The target is an antibiotic biosynthesis monooxygenase from Desulfovibrionaceae.

Target sequence: MIIVNATMQAATGKEKELEEILLELVKGTATEEGAVEYRLHKFADATGKYRFYEKFKDQKAFDFHCETDHFKTLFSKLGPLLAEEAVLDKLELIDSIPESK

Starting binder: GFYSFIIQSFFIYSQLLREASKETGLISKEERREFFLQLHAVFAKVLQEDPKTEEEKERIRRRFLRKMEKILLKAIELIKAKQ

Backbone model:
């Protein structure tokens, strides 16, 4: 299991354009068999700040994700839309509550 | 794979730029963004390439890493010049 948070802050005036590209990434990633979770969040307390919570079955699935045309095309457009470099955090699951309560 | 290496390397260099800038506070937010945009421009250009052979991939990887390192070193040199 590969677990990643990706956090992005839109440059001033680029919030709508960034969100549109991130939504297209969700649509493209939904077609990938190895994508377990791909959740786009908007920060409730910050304008134009977004975070993906991503889970892939294994390294092979993550490599496939990076090689898709939708990822390469959309990711190449991100830089000018960002106020600063995106932050990528690799995570390891330690514990959780049951998903169905 | 070739593209996953390029993408992961781009994030590594972006994080190194962030850490170098954060540790000292000597380069402005605008200067940091200008270096980030240079890193991104190199990265975006490589994503448009379609290498067919392992030799072509290796050549592109080497060129990509050299350019990324050069940009990061320029940021470090600017920080040192301000110390």
């Amino acid at each position: 299991m590969i677990i990643v948070n990706a956090t992005m802050q839109a440059a001033t005036g680029k919030e709508k354009e960034l969100e549109e590209i991130l939504l297209e990434l969700v649509k493209g990633t939904a077609t990938e068999e190895g994508a377990v979770e791909y959740r786009l969040h908007k920060f409730a307390d910050a304008t134009g700040k977004y975070r993906f919570y991503e889970k892939f079955k294994d390294q092979k699935a993550f490599d496939f994700h990076c090689e898709t045309d939708h990822f390469k095309t959309l990711f190449s457009k991100l830089g000018p839309l960002l106020a600063e470099e995106a932050v990528l955090d690799k995570l390891e699951l330690i514990d959780s509550i049951p998903e169905s309560k | 794979g070739f593209y996953s290496f390029i993408i992961q390397s781009f994030f590594i260099y972006s994080q190194l730029l962030r850490e170098a800038s954060k540790e000292t506070g000597l380069i402005s937010k605008e200067e940091r963004r200008e270096f980030f945009l240079q890193l991104h421009a190199v990265f975006a250009k490589v994503l448009q390439e379609d290498p067919k052979t392992e030799e072509e991939k290796e050549r592109i990887r080497r060129r990509f890493l050299r350019k990324m390192e050069k940009i990061l070193l320029k940021a470090i040199e600017l920080i040192k010049a301000k110390q």

All structures and effects described here come from a model's predictions of the interface, and none has been measured.

Round 1 makes R18E/F36D in the starting binder, our first reference, and the pair is predicted to be very harmful. In the reference, R18 on binder helix 1 rests against target E85, while F36 on helix 2 lies across target G79, L82, E84 and E85. The model cannot place the edited binder with confidence, so there are no new contacts to inspect. A reasonable inference is that putting carboxylates beside the target's glutamates causes repulsion, on top of the loss of a broad aromatic surface.

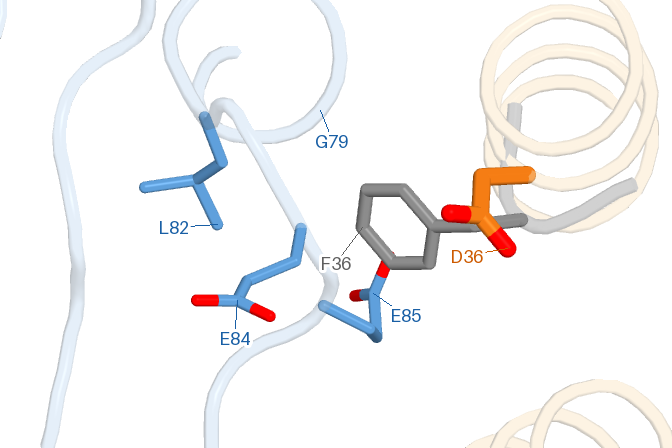
F36D beside target G79, L82, E84 and E85, with the old side chain in gray, the new one in orange and target residues in blue. Dashes in these pictures mark polar contacts in a single prediction; the discussion ignores those that don't recur across predictions.

Round 2 tries I7V on helix 1, which is expected to enhance affinity. Valine is one carbon smaller than isoleucine and touches the same target residues, C66 and F71. Elsewhere, binder L17 now reaches target E85 and binder L37 reaches target G79. The smaller side chain may let the helices settle a little differently, though its own contacts don't explain the gain. The I7V design becomes the reference.

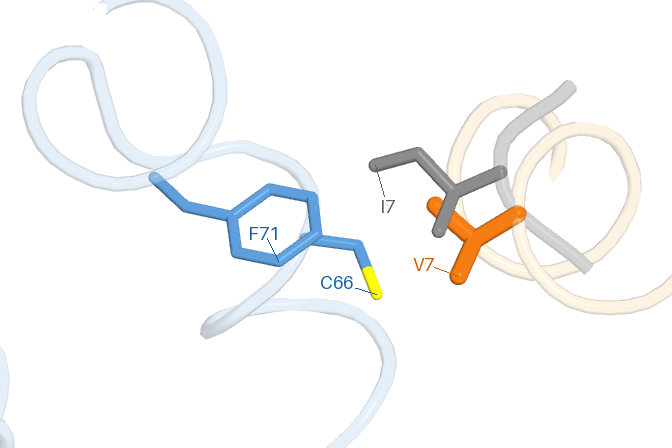
I7V with target C66 and F71.

In round 3, R33I on helix 2 leaves the design less likely to bind, by the model. The arginine hydrogen bonds to the backbone of target P80 and L82, where a helix gives way to a loop, and leans on target A83. Isoleucine keeps only the A83 contact. Carbonyls at the end of a helix are good partners for a positively charged donor, so losing those bonds is the likely cost. R33 stays.

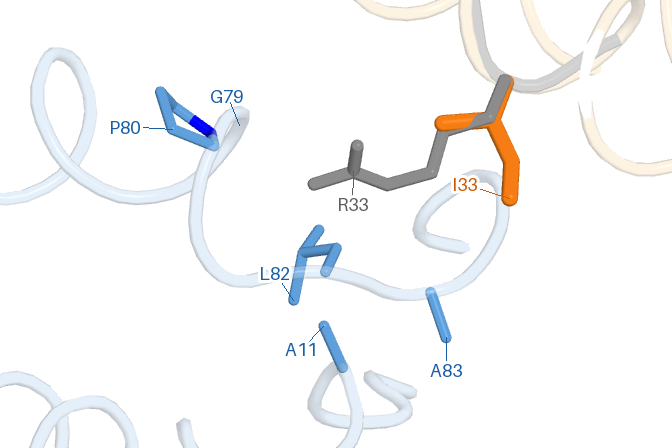
R33I near target P80, L82 and A83.

Round 4 combines S14E on helix 1 with F36H, and S14E/F36H is expected to reduce affinity sharply. Binder E14 touches target E85 as the serine did, but now brings like charges together. Binder H36 still meets target L82, E84 and E85, and hydrogen bonds to the backbone of G79. Charge repulsion, a more polar ring against L82, or both could be responsible. Neither edit is kept.

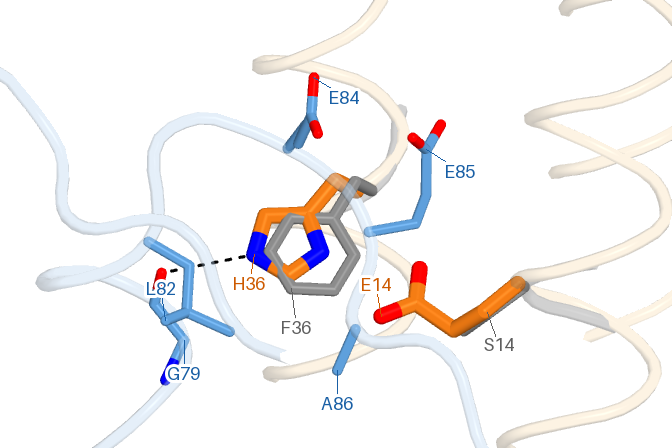
S14E and F36H with target G79, L82, E84 and E85.

Round 5 puts L37N/H40L into helix 2, and the prediction is that this is strongly harmful. Binder L37 sat against target G79, which the asparagine hardly reaches. Binder H40 lay over target S76 and G79 and hydrogen bonded to the backbone of F75 and G79. Leucine cannot make those bonds and contacts target F75 and L78 instead. Binder F36 also loses touch with G79. Glycine leaves a shallow patch on a helix, and uncovering this one may be the problem. The reference is unchanged.

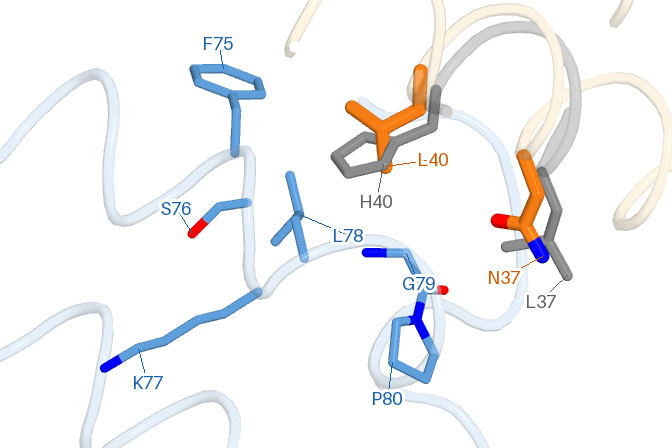
L37N and H40L along the target helix from F75 to P80.

R18V, in round 6, is predicted to be harmless, with no real gain either. In this reference the arginine only grazes target E85 and V87. Valine makes contact with E85, while binder L17 loses its own contact there. The positive charge at position 18 thus seems dispensable in this setting. The edit is not carried forward.

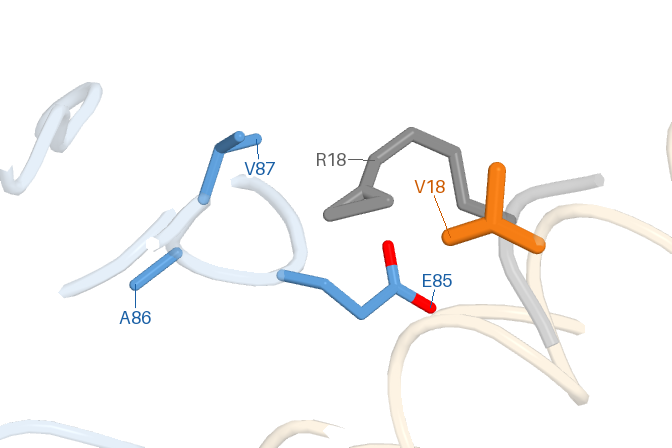
R18V beside target E85, A86 and V87.

Round 7 tests L17A/F36D, and the model rates the result less likely to bind. Alanine on helix 1 gives up the leucine's contact with target E85. Binder D36 touches E85 and hydrogen bonds to its backbone, but no longer covers target G79, L82 or E84, and binder R32 loses its salt bridge to E85. The new hydrogen bond is probably poor compensation for the ring, although L17A may share the blame. Both edits are dropped.

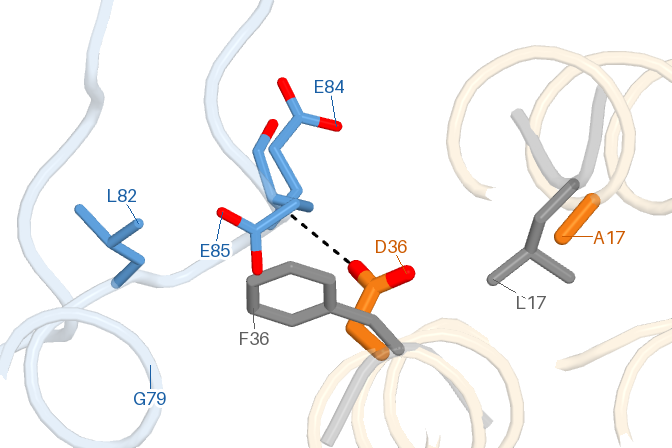
L17A and F36D with target G79, L82, E84 and E85.

With S14T/H40F in round 8, affinity is expected to stay about the same. Threonine keeps the serine's contact with target E85. Phenylalanine forfeits the histidine's backbone hydrogen bonds but spreads over target F75, S76, L78, G79 and P80. Set beside round 5, this suggests that a flat ring covering this stretch can do without the hydrogen bonds, though the two edits could also be offsetting each other. The reference still carries only I7V.

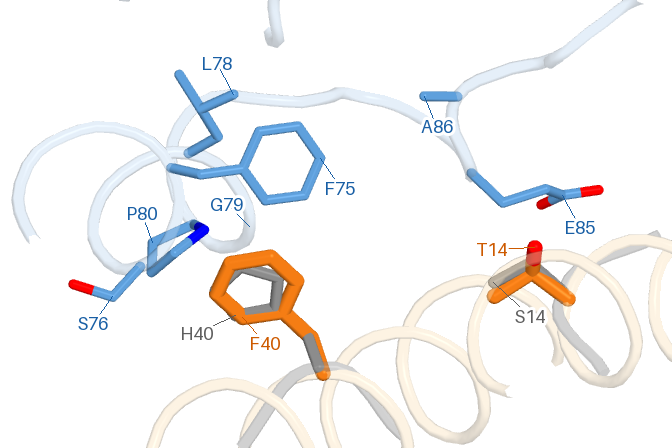
S14T and H40F with target F75, S76, L78, G79, P80 and E85.

Round 9 makes S14A alone, and the design is about as likely to bind as the reference, by the model. Alanine sits against target E85 just as serine does, so the hydroxyl appears to contribute little. The edit is not adopted.

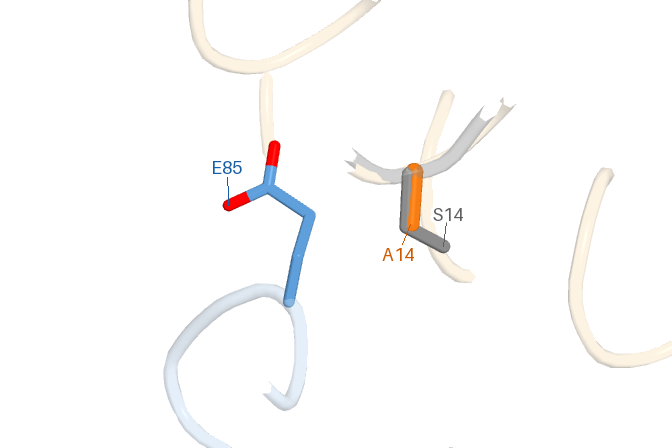
S14A next to target E85.

Round 10 brings R33P, which is predicted to be harmful. The hydrogen bonds to the backbone of target P80 and L82 disappear, and proline scarcely brushes A83. Proline can also strain a helix, but isoleucine fell short here too, so the missing arginine bonds are the simpler explanation. The reference keeps R33.

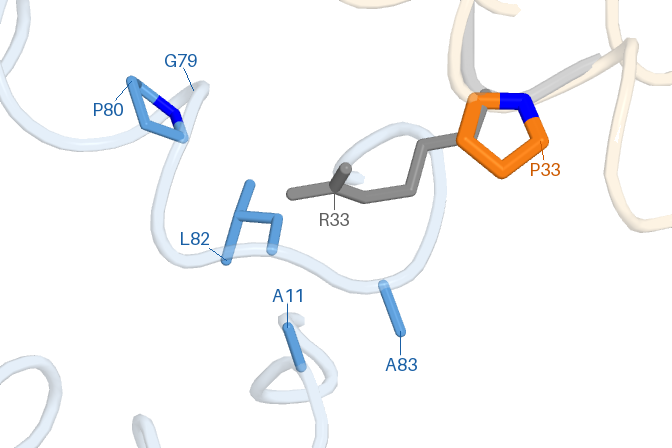
R33P near target P80, L82 and A83.

In round 11, F43Y/L47Y on helix 2 is expected to reduce affinity. Binder Y43 stays against target F75. Position 47, which touched target K72, now also reaches F71 and hydrogen bonds to the backbone of C66, and binder D50 gains a salt bridge with K72. These added contacts don't explain the decline. The cost of burying hydroxyls or fitting a bulkier side chain is one possibility. Both edits are left behind.

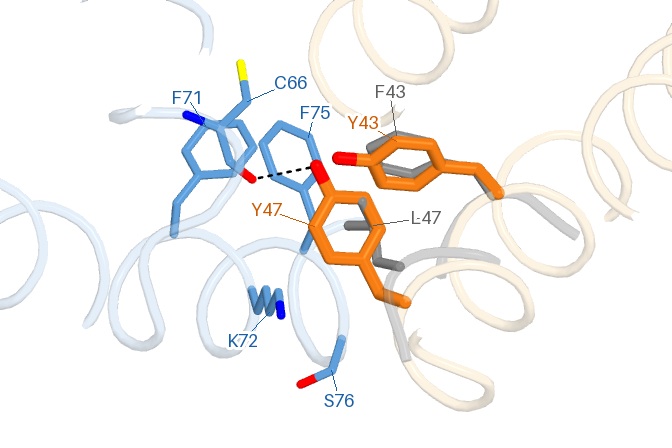
F43Y and L47Y with target C66, F71, K72 and F75.

Round 12 tries R18H/H40M and gives a design that is far less likely to bind, by the model. Binder H18 contacts target E85, which the arginine only skimmed, and adds a backbone hydrogen bond. Binder M40 touches target F75 and G79, but lacks the histidine's hydrogen bonds and its contact with S76. As in round 5, binder F36 comes away from G79. Since position 18 tolerated valine, suspicion falls on the loss of the ring at 40, though that edit is not tested alone. The reference holds.

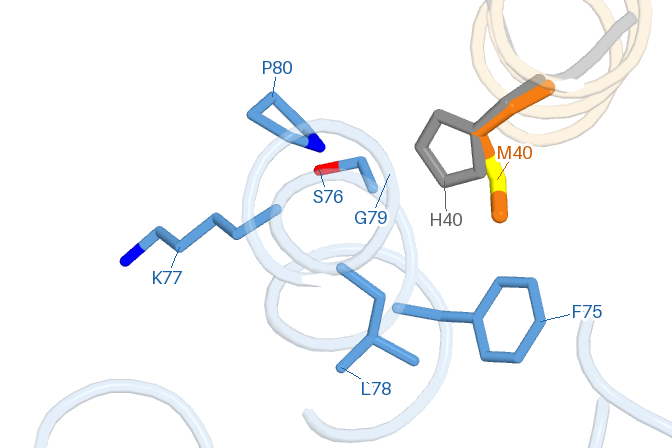
H40M along target residues F75 to P80.

Round 13 introduces S14T/Q48L, a pair predicted to be helpful. Binder Q48 on helix 2 had no consistent contact with the target, whereas leucine rests on target S76. Binder T14 remains against target E85, and nearby binder R18 now forms salt bridges with E84 and E85, although binder L17 and R32 lose some packing on E85. The gain could come from the longer contact surface on helix 2, better charge pairing at the acidic loop, or both. S14T was also part of the neutral pair in round 8, but neither edit has been isolated. The reference is now I7V/S14T/Q48L.

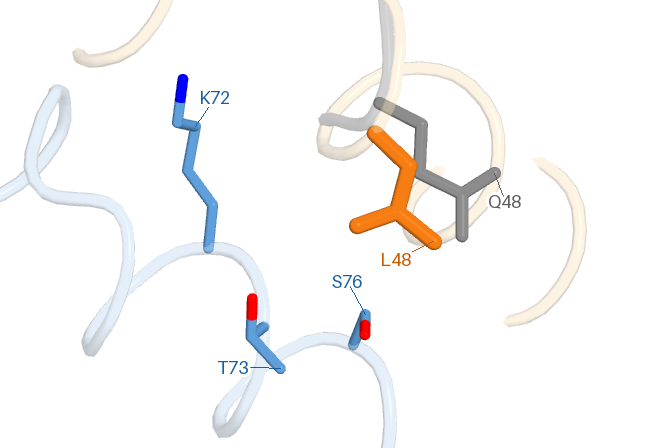
Q48L with target K72, T73 and S76.

R33M is the edit in round 14, and lower affinity is expected. Methionine lies along target L82, A83 and E84, but cannot replace the arginine's hydrogen bonds to the P80 and L82 backbone. Binder R18 and R32 also lose their salt bridges to target E84, while binder K29 picks one up. Even a long, flexible side chain seems insufficient here without the charged donor group, and the edit is discarded.

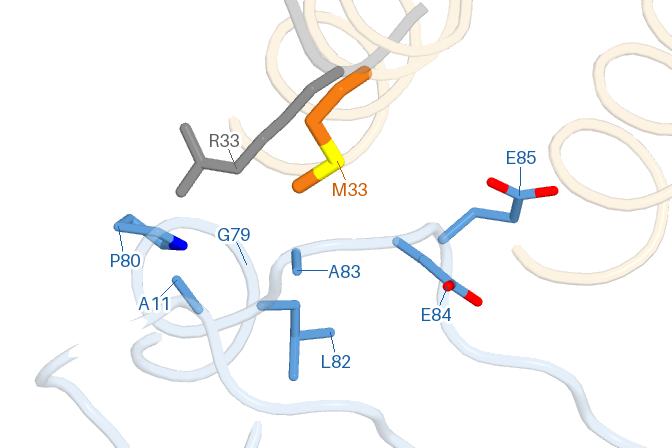
R33M near target P80, L82, A83 and E84.

Round 15 changes the binder's N-terminus with G1S, which is predicted to be harmless. Glycine made a backbone hydrogen bond to target D63. Serine touches D63 and hydrogen bonds to target E67 instead, apparently an even trade at the edge of the interface. The reference keeps G1.

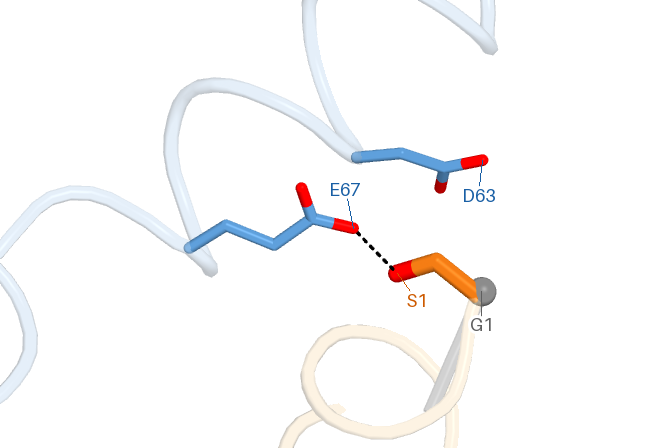
G1S with target D63 and E67.

Round 16 tests G1S/I12A, and by the model binding is neither more nor less likely. Serine makes the same exchange at target D63 and E67. Position 12 on binder helix 1 has no lasting target contact as either isoleucine or alanine, which fits the lack of effect. Neither edit is taken up.

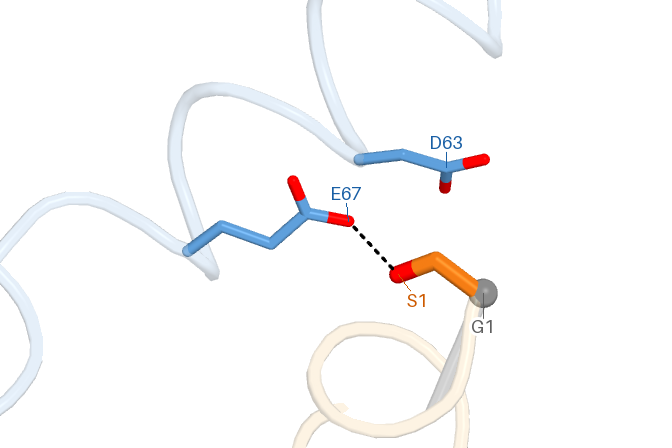
The G1S edit of this pair, beside target D63 and E67.

In round 17, F43V is expected to leave affinity essentially unchanged. Valine still meets target F75, and binder F10 now touches it too, perhaps making up for the smaller side chain. Binder L47 and L48 lose contact with target S76, and binder R18 loses its salt bridge to target E84, at no evident net cost. F43 is retained.

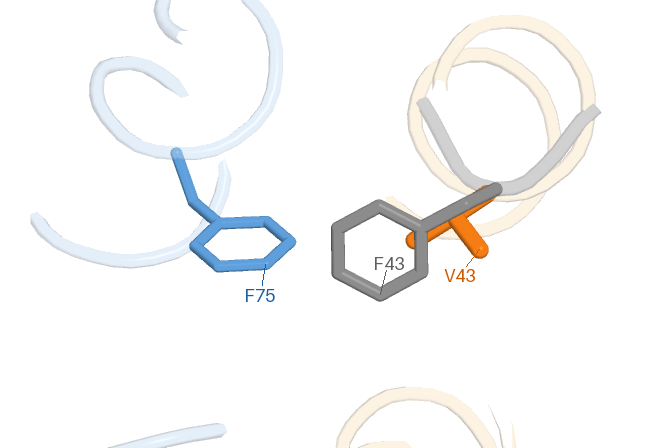
F43V against target F75.

The best design overall is the one from round 13, carrying I7V/S14T/Q48L. By the model it is far more likely to bind than the starting binder, and its interface is predicted with confidence.

Final binder: GFYSFIVQSFFIYTQLLREASKETGLISKEERREFFLQLHAVFAKVLLEDPKTEEEKERIRRRFLRKMEKILLKAIELIKAKQ

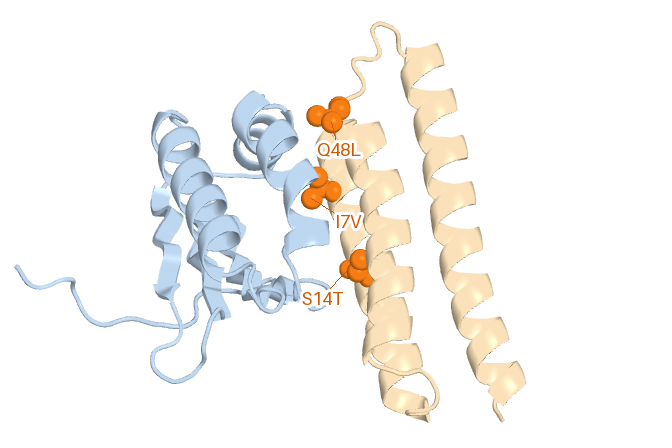
The whole final complex, with the target in pale blue, the binder in pale orange and binder V7, T14 and L48 as orange spheres.

For this target, the predictions favor two binder helices that cover the helical surface from D63 to P80 and the acidic loop just beyond it. The clearest preference is for arginine at binder position 33, which hydrogen bonds to the backbone of target P80 and L82; isoleucine, proline and methionine each do worse. The evidence at 36 and 40 comes from paired edits, but it points to phenylalanine at 36, spanning target G79, L82, E84 and E85, and a flat ring, histidine or phenylalanine, at 40 over target S76 and G79.

Around that core, the model prefers valine to isoleucine at 7, against target C66 and F71. The best design also has leucines at 37, 47 and 48 along the target helix, a small uncharged residue at 14, and arginines at 18 and 32 facing target E84 and E85. Binder positions 1 and 12 have some freedom, and 18 and 43 each accept valine in the settings tried. The predictions argue against acidic side chains near target E84 and E85, polar replacements for binder F36, aliphatic side chains at 40, and tyrosines at 43 and 47 together.